# Residue replacements in a minibinder against an Acidihalobacter pentapeptide repeat protein

## The starting design

The starting design is a 94-residue minibinder that lays the edge of its sheet against a pentapeptide repeat-containing protein from Acidihalobacter. All structures and binding effects here are computed predictions, not experimental measurements.

Target sequence, possibly one domain of the protein: MTTTSGTDSEQEDPCELLGQHRIEEFNAYRAAGKPCRVAGKDLHAMDLRKVDVGGVDFSDCRLDRANLCGLDMRSCVLEGATLRDALIERTYFPEGLDAAEIELSLNYGTRLRMRR

Starting binder: GRIAVFINPSEAASGSVSREDLARIERFAREAAEGRGPVPIVAYTGSDDVPAVVLIFRADRDPSLTPESLKQLLADRLAARGLSERFDVVIREN

Computed backbone of the complex, before any changes:
């Protein structure tokens, strides 16, 4: 339980924390072991390098121009996410992504398709 | 646009990829990013056991950069480092 003020915990949507660039609060939520679904959020142009991404579901997220450099995303879900012009130097992508999917999304913002 | 190129263990080296092979190909990728000529962004995919190096080149301002020319360039660089028997250059539509 994480109530801290006169407001109910209903205002602490973890998807909204990350979308509002409140990275430290998002990471604190993750460290408390709480479930985390970030699917369908617009995270474009965000610097995600300090985000605890392990196991995060980024399905259908817009990651265009996001900074993903150095992140280990092998345990993430990226189905339907877009990467147009994302920064991906030294990024580790999930096994199910082909180079062609990554190339097309970087160039045109196509939705990633993951294999099993 | 960008052109993504995989460097995978060759069919002749099928079976297993040693830690030494991984270290050699990762060093190759780092040196390509620091070398002369077209400079790629380096990323990775695959598992810890069978990693693939992804080299991503910006080709929008250099008409000499095509999938075919990059495949040849990288194949030549692998051969120069004695890696061509262990690794192949793979481009999209494989």
């Amino acid at each position: 339980m994480t109530t801290t003020s006169g407001t109910d915990s209903e205002q602490e949507d973890p998807c909204e924390l990350l979308g509002q660039h409140r990275i430290e609060e998002f990471n604190a939520y993750r460290a408390a072991g709480k479930p985390c679904r970030v699917a369908g959020k617009d995270l474009h142009a965000m610097d995600l390098r300090k985000v605890d991404v392990g196991g995060v579901d980024f399905s259908d997220c817009r990651l265009d121009r996001a900074n993903l450099c150095g992140l280990d995303m092998r345990s993430c879900v990226l189905e339907g996410a877009t990467l147009r012009d994302a920064l991906i130097e030294r990024t580790y992508f999930p096994e199910g992504l082909d180079a062609a999917e990554i190339e097309l999304s970087l160039n045109y913002g196509t939705r990633l398709r993951m294999r099993r | 646009g960008r052109i993504a190129v995989f460097i995978n263990p060759s069919e002749a080296a099928s079976g297993s990829v040693s830690r030494e092979d991984l270290a050699r190909i990762e060093r190759f990728a780092r040196e390509a990013a620091e070398g002369r000529g077209p400079v790629p962004i380096v990323a990775y995919t695959g598992s810890d056991d069978v990693p693939a190096v992804v080299l991503i080149f910006r080709a929008d301002r250099d008409p000499s950069l095509t999938p075919e020319s990059l495949k040849q360039l990288l194949a030549d660089r692998l051969a120069a480092r004695g890696l061509s028997e262990r690794f192949d250059v793979v481009i999209r539509e494989n």

The binder's second strand pairs with the target backbone, Val42 bonding to target Arg90 and Tyr44 to target Thr91 and Phe93. Binder Ala4, Phe6 and Arg92 lie against the target stretch from Asp98 to Glu103, which is mostly helical. Salt bridges join binder Arg2, Asp48 and Arg92 to target Asp85, Arg74 and Glu103, respectively.

Each round modifies the baseline, the best design so far, and is compared with it.

## Round 1: R2K and R92V

The R2K/R92V variant's engagement with the target likely fades. In the baseline, binder Arg2 pairs with target Asp85 and contacts Leu106 and Asn107, while binder Arg92 rests on target Ala100 and pairs with Glu103. The variant has no reliable modelled pose. Lysine keeps the charge with less hydrogen-bonding capacity, and valine loses both charge and reach, but their effects cannot be separated.

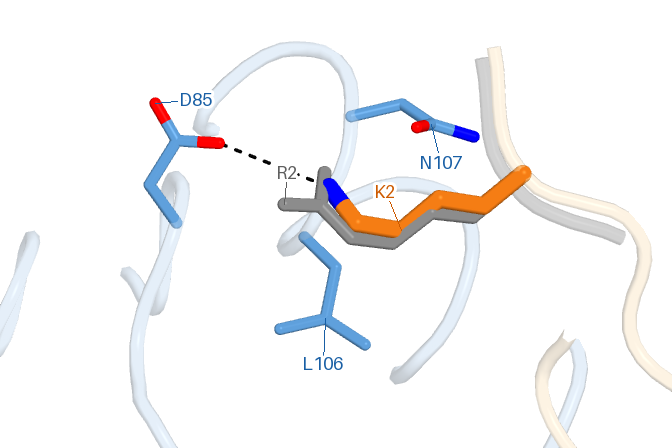
R2K beside target Asp85, Leu106 and Asn107, with the old side chain gray, the new one orange and target residues blue. Each close-up shows one of several predicted models, with close polar atoms joined by dashes; the text goes by what most predictions agree on, which may be fewer bonds.

## Round 2: I56L

Note: I56L is expected to weaken the complex. Binder Ile56, on the third strand, sits against target Ile88 and Leu106. With leucine, the binder cannot be placed with confidence. The two side chains are equal in size but branch differently, suggesting that this hydrophobic patch is sensitive to shape.

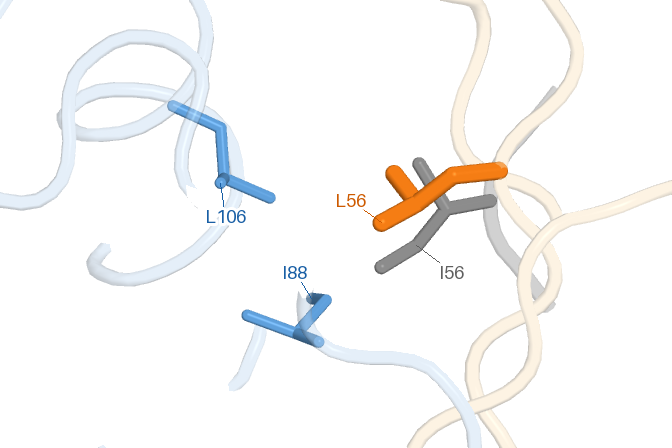
I56L with target Ile88 and Leu106.

## Round 3: A43D

Predicted effect of A43D on target engagement: sharply reduced relative to the baseline. Binder Ala43 lies in the pairing strand, its methyl group against target Phe93. No dependable pose emerges with aspartate, plausibly because burying a charge beside an aromatic ring is costly.

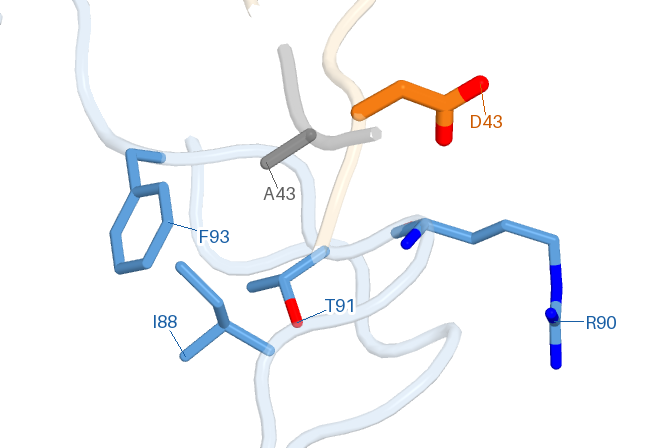
A43D laid onto the earlier design's pose, with target Ile88, Arg90, Thr91 and Phe93.

## Round 4: R27A

The R27A variant's engagement with the target likely intensifies greatly. Position 27 is in the binder's first helix, and neither arginine nor alanine makes lasting contact with the target. Alanine favors helices and may steady the fold, but the contacts do not explain the gain. R27A joins the baseline.

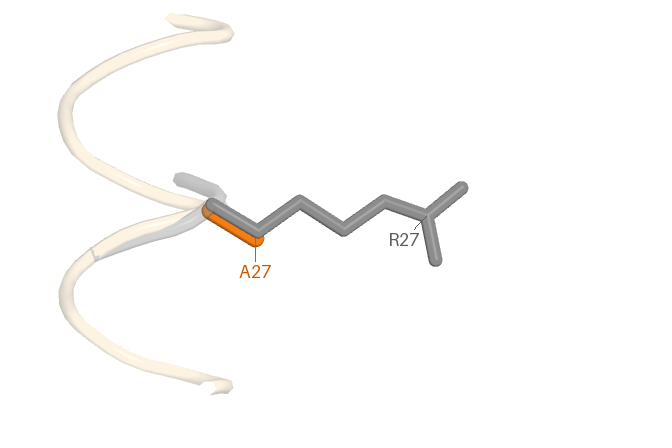
R27A, with no target residue near enough to draw.

## Round 5: T45I

Note: T45I is expected to weaken the complex severely. Binder Thr45, in the pairing strand, hydrogen-bonds to the backbone of target Pro94. Isoleucine has no hydroxyl to make that bond, and the variant's placement becomes uncertain. This baseline may depend on the bond to hold the strand in position.

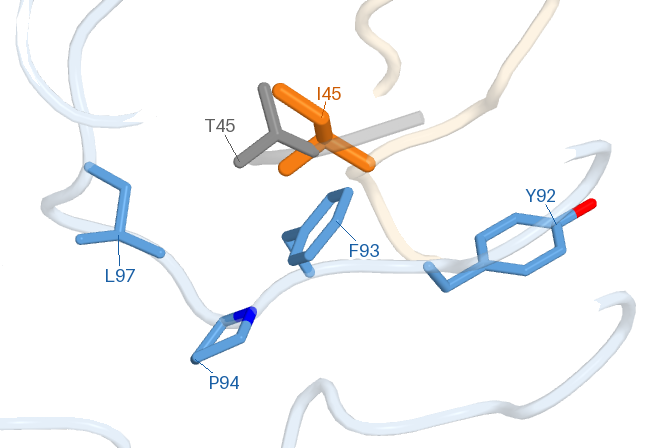
T45I superimposed on the earlier design's pose, with target Tyr92, Phe93, Pro94 and Leu97.

## Round 6: V54I

Computed effect of V54I on target engagement: reduced. Binder Val54, on the third strand, has no consistent target contact, whereas the larger isoleucine reaches target Ala99. Binder Arg2 and Val42 gain contacts with target Asn107 and Glu89, respectively, but binder Ile56 loses target Leu106. In this setting, the added bulk may shift the sheet at the expense of existing packing.

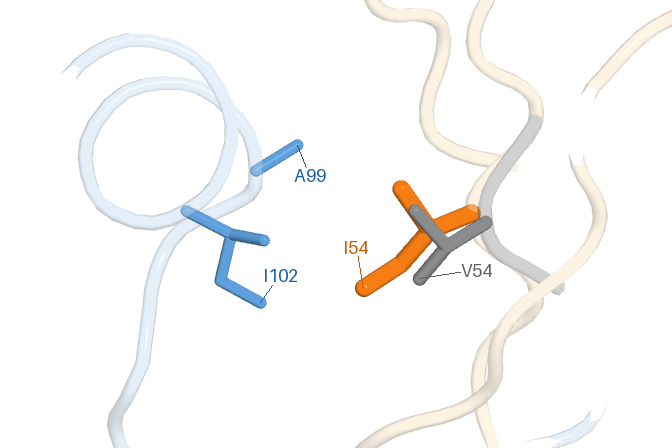
V54I with target Ala99 and Ile102.

## Round 7: T45I and V54I

The T45I/V54I variant's engagement with the target likely fades sharply. Binder position 45 again loses the hydroxyl that bonds to target Pro94, and no trustworthy pose shows where Ile54 would sit. Each replacement is unfavorable alone on this baseline, and neither rescues the other.

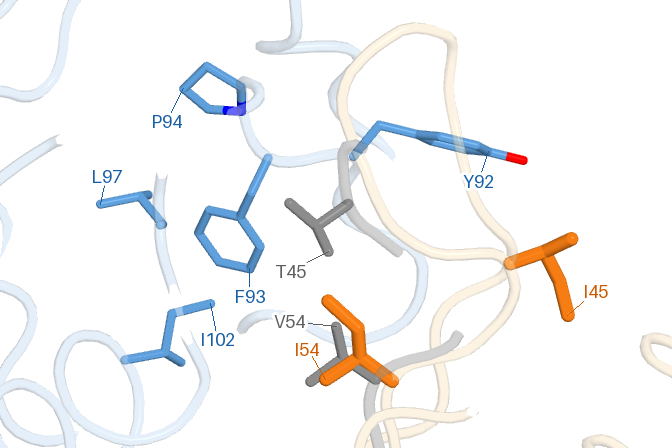
T45I and V54I laid onto the earlier design's pose, with target Tyr92, Phe93, Pro94, Leu97 and Ile102.

## Round 8: R77Q

Note: R77Q is expected to weaken the complex greatly. Binder Arg77, in the second helix, has no persistent contact with the target, yet the neutral glutamine leaves the binding mode unresolved. The contacts offer no explanation.

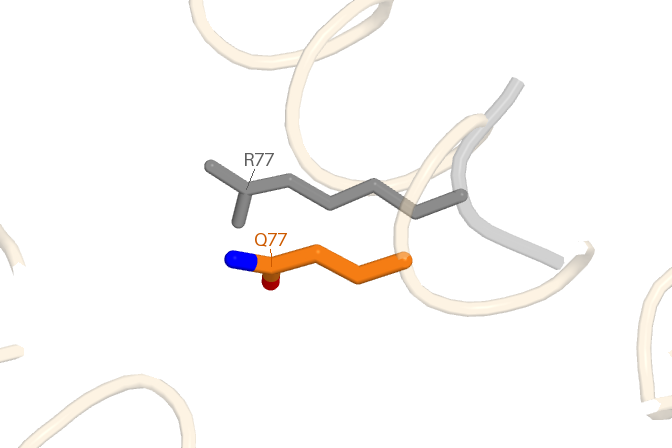
R77Q, with no target residue within drawing range.

## Round 9: I41V

Predicted effect of I41V on target engagement: comparable to the baseline. At binder position 41 in the pairing strand, valine covers target Ile88 and Glu89 as isoleucine does, and binder Ser47 gains a backbone hydrogen bond to target Glu95. A slightly smaller branched side chain appears sufficient. The baseline keeps Ile41.

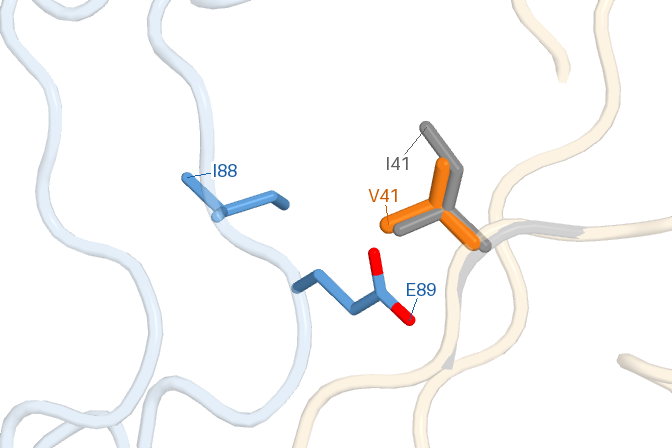
I41V with target Ile88 and Glu89.

## Round 10: P51S and R77Q

The P51S/R77Q variant's engagement with the target likely drops steeply. On the binder's third strand, Ser51 grazes target Glu95 where proline had no regular contact, while Gln77 stays clear of the interface. Binder Gly46 gains backbone bonds with target Phe93 and Glu95, and binder Val42 gains one to Glu89. However, the bond from binder Thr45 to target Pro94 disappears, as does the salt bridge from binder Asp48 to target Arg74. R77Q alone already fares badly, so the loss cannot be assigned to P51S.

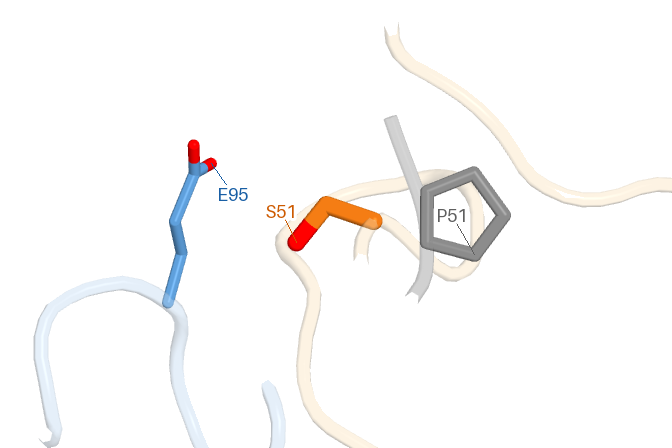
P51S with target Glu95.

## Round 11: P51S and V54I

Note: P51S with V54I is expected to strengthen the complex. Neither binder position has a steady target contact in the baseline. Now Ser51 brushes target Glu95, and Ile54 lightly meets target Phe93 and Ile102. Binder Asp48 exchanges its salt bridge with target Arg74 for a backbone hydrogen bond, and binder Gly46 again pairs with the backbone of target Phe93 and Glu95.

That longer pairing appears in both Ser51 variants, suggesting that removing the rigid proline lets the neighboring strand settle against the target. P51S is never tested alone, so the gain belongs to the pair. Both replacements join the baseline.

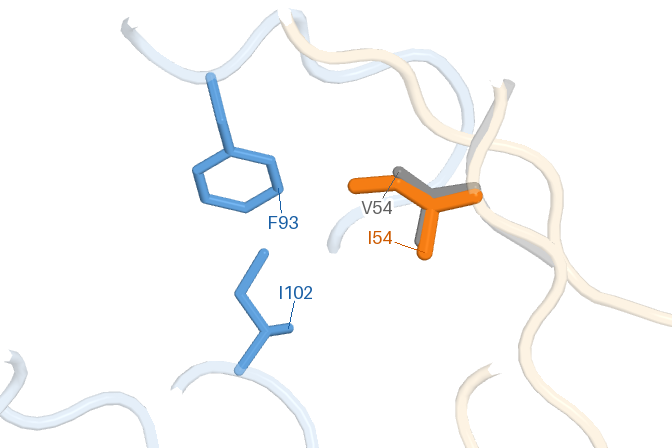
V54I with target Phe93 and Ile102.

## Round 12: T45I

Computed effect of T45I on target engagement: improved. In this baseline, binder Thr45 no longer bonds to target Pro94 and only skims Phe93, Pro94 and Leu97. Isoleucine rests against target Glu95, and binder Ser47 gains a backbone bond to target Arg74.

The contrast with rounds 5 and 7 probably reflects the changed surroundings. With Gly46 securing the strand, the hydroxyl seems dispensable and a larger nonpolar side chain becomes useful. T45I is carried forward.

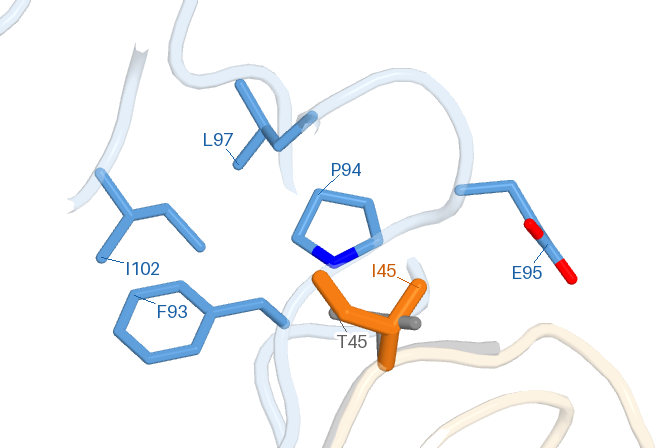
T45I with target Phe93, Pro94, Glu95, Leu97 and Ile102.

## Round 13: R2Q

The R2Q variant's engagement with the target likely remains steady. On the binder's first strand, glutamine keeps the backbone bond to target Asn107 but gives up arginine's salt bridge with Asp85 and its packing against Leu106. Those side-chain contacts appear to contribute little here. The baseline retains Arg2.

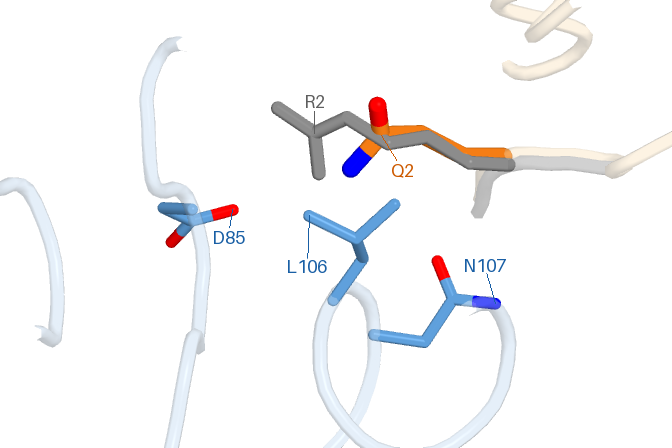
R2Q with target Asp85, Leu106 and Asn107.

## Round 14: Y44E and I54F

Note: Y44E with I54F is expected to weaken the complex severely. Binder Tyr44 lies against target Arg90 and Tyr92, hydrogen-bonds to Arg90, and pairs with the backbone of Thr91 and Phe93. Binder Ile54 just reaches target Phe93 and Ile102. The variant finds no convincing pose. Glutamate removes a broad aromatic surface, and phenylalanine may crowd the interface, so either could be responsible.

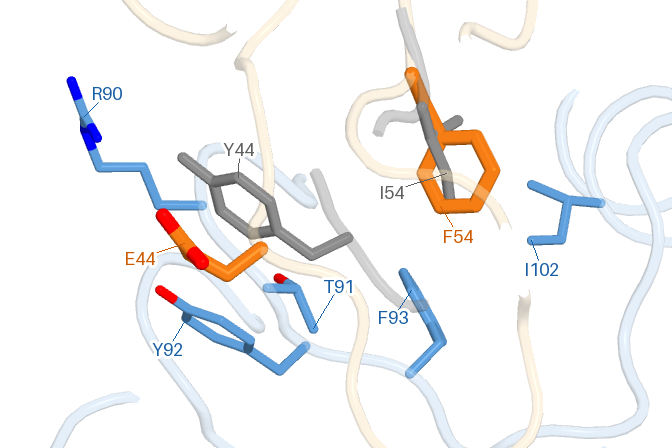
Y44E and I54F placed on the earlier design's pose, with target Arg90, Thr91, Tyr92, Phe93 and Ile102.

## Round 15: A43S and I45S

Predicted effect of A43S with I45S on target engagement: reduced. Binder Ser43 keeps alanine's contact with target Phe93 and adds a hydrogen bond to the backbone of Ile88. Binder Ser45 loses isoleucine's packing on target Glu95 and only grazes Phe93 and Pro94, while the bond from binder Ser47 to target Arg74 vanishes. Lost packing may outweigh the new bond, though neither replacement is isolated.

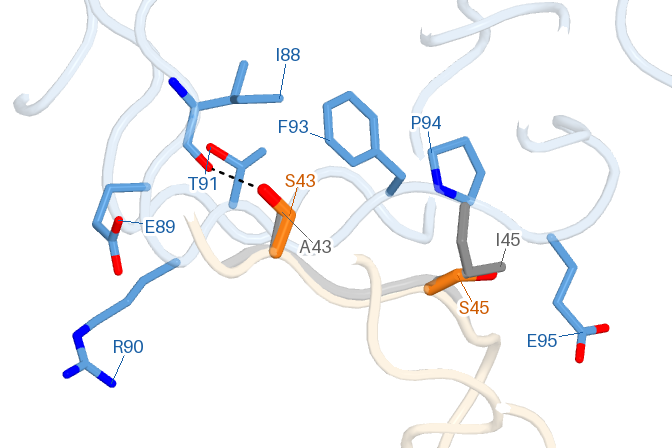
A43S and I45S with target Ile88, Glu89, Arg90, Thr91, Phe93, Pro94 and Glu95.

## Round 16: G35R and R77Q

The G35R/R77Q variant's engagement with the target likely intensifies. These positions lie in the binder's first and second helices, with no sustained target contact before or after, so the interface does not account for the gain. Arg35 might stabilize its helix or offset the charge lost at position 77. The baseline has also changed since R77Q was last tried, so G35R cannot take sole credit. Both are carried forward.

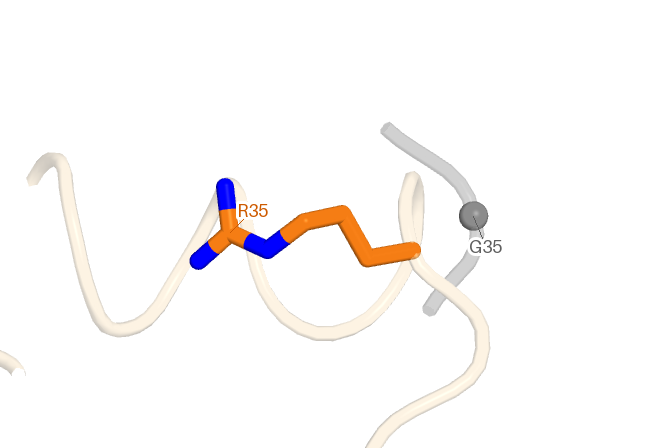
G35R, with no target residue close enough to show.

## Round 17: I41A

Note: I41A is expected to weaken the complex. Binder Ile41 covers target Ile88 and Glu89, whereas alanine loses Ile88 and scarcely reaches Glu89. Given the earlier tolerance of valine, this position seems to need more bulk than a methyl group. Ile41 stays.

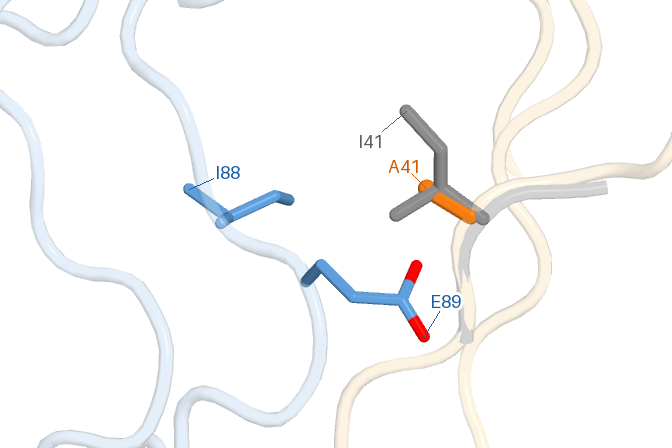
I41A with target Ile88 and Glu89.

## The final design

The best design comes from round 16 and carries R27A, G35R, T45I, P51S, V54I and R77Q. It is predicted to bind far better than the start, with a confidently modelled interface in which binder Ser51 hydrogen-bonds to target Glu95 and binder Val50 rests on target Tyr92.

Final binder: GRIAVFINPSEAASGSVSREDLARIEAFAREAAERRGPVPIVAYIGSDDVSAVILIFRADRDPSLTPESLKQLLADQLAARGLSERFDVVIREN

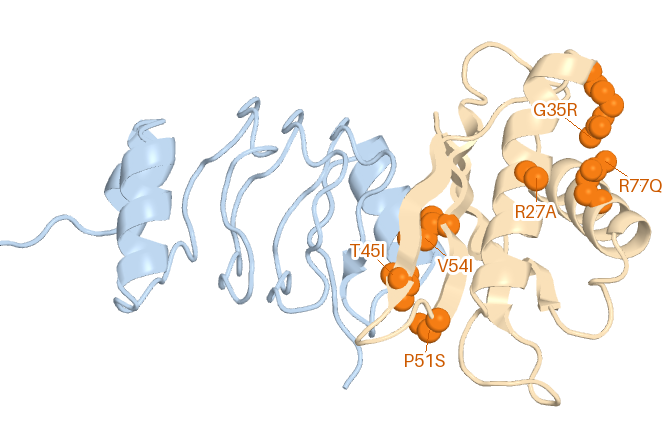
The final complex, with the target pale blue, the binder pale orange and side chains that differ from the start as orange spheres.

## What this target wants from a binder

The predictions favor a strand that pairs with the target backbone from Arg90 to Glu95, through binder Val42, Tyr44 and Gly46. Along it, they favor isoleucine or valine at 41 and a small, uncharged residue at 43, facing target Phe93. Tyrosine at 44 covers target Arg90 and Tyr92, though its role is not tested alone. Isoleucine at 45 is favored once Ser51 and Ile54 are present and the pairing has lengthened. Before that, threonine is preferred.

Beside this strand, the models favor Ile56 against target Ile88 and Leu106. The best design also keeps Ala4, Phe6 and Arg92 against the target helix, with Arg92 pairing with Glu103. Position 2 accepts glutamine as well as arginine.

The predictions argue against alanine at 41, aspartate at 43 and leucine at 56, and against the pairs R2K/R92V, Y44E/I54F and A43S/I45S. Away from the interface, they favor Ala27, and support Gln77 only in the later design that also has Arg35, so a replacement is best judged together with the rest of the binder.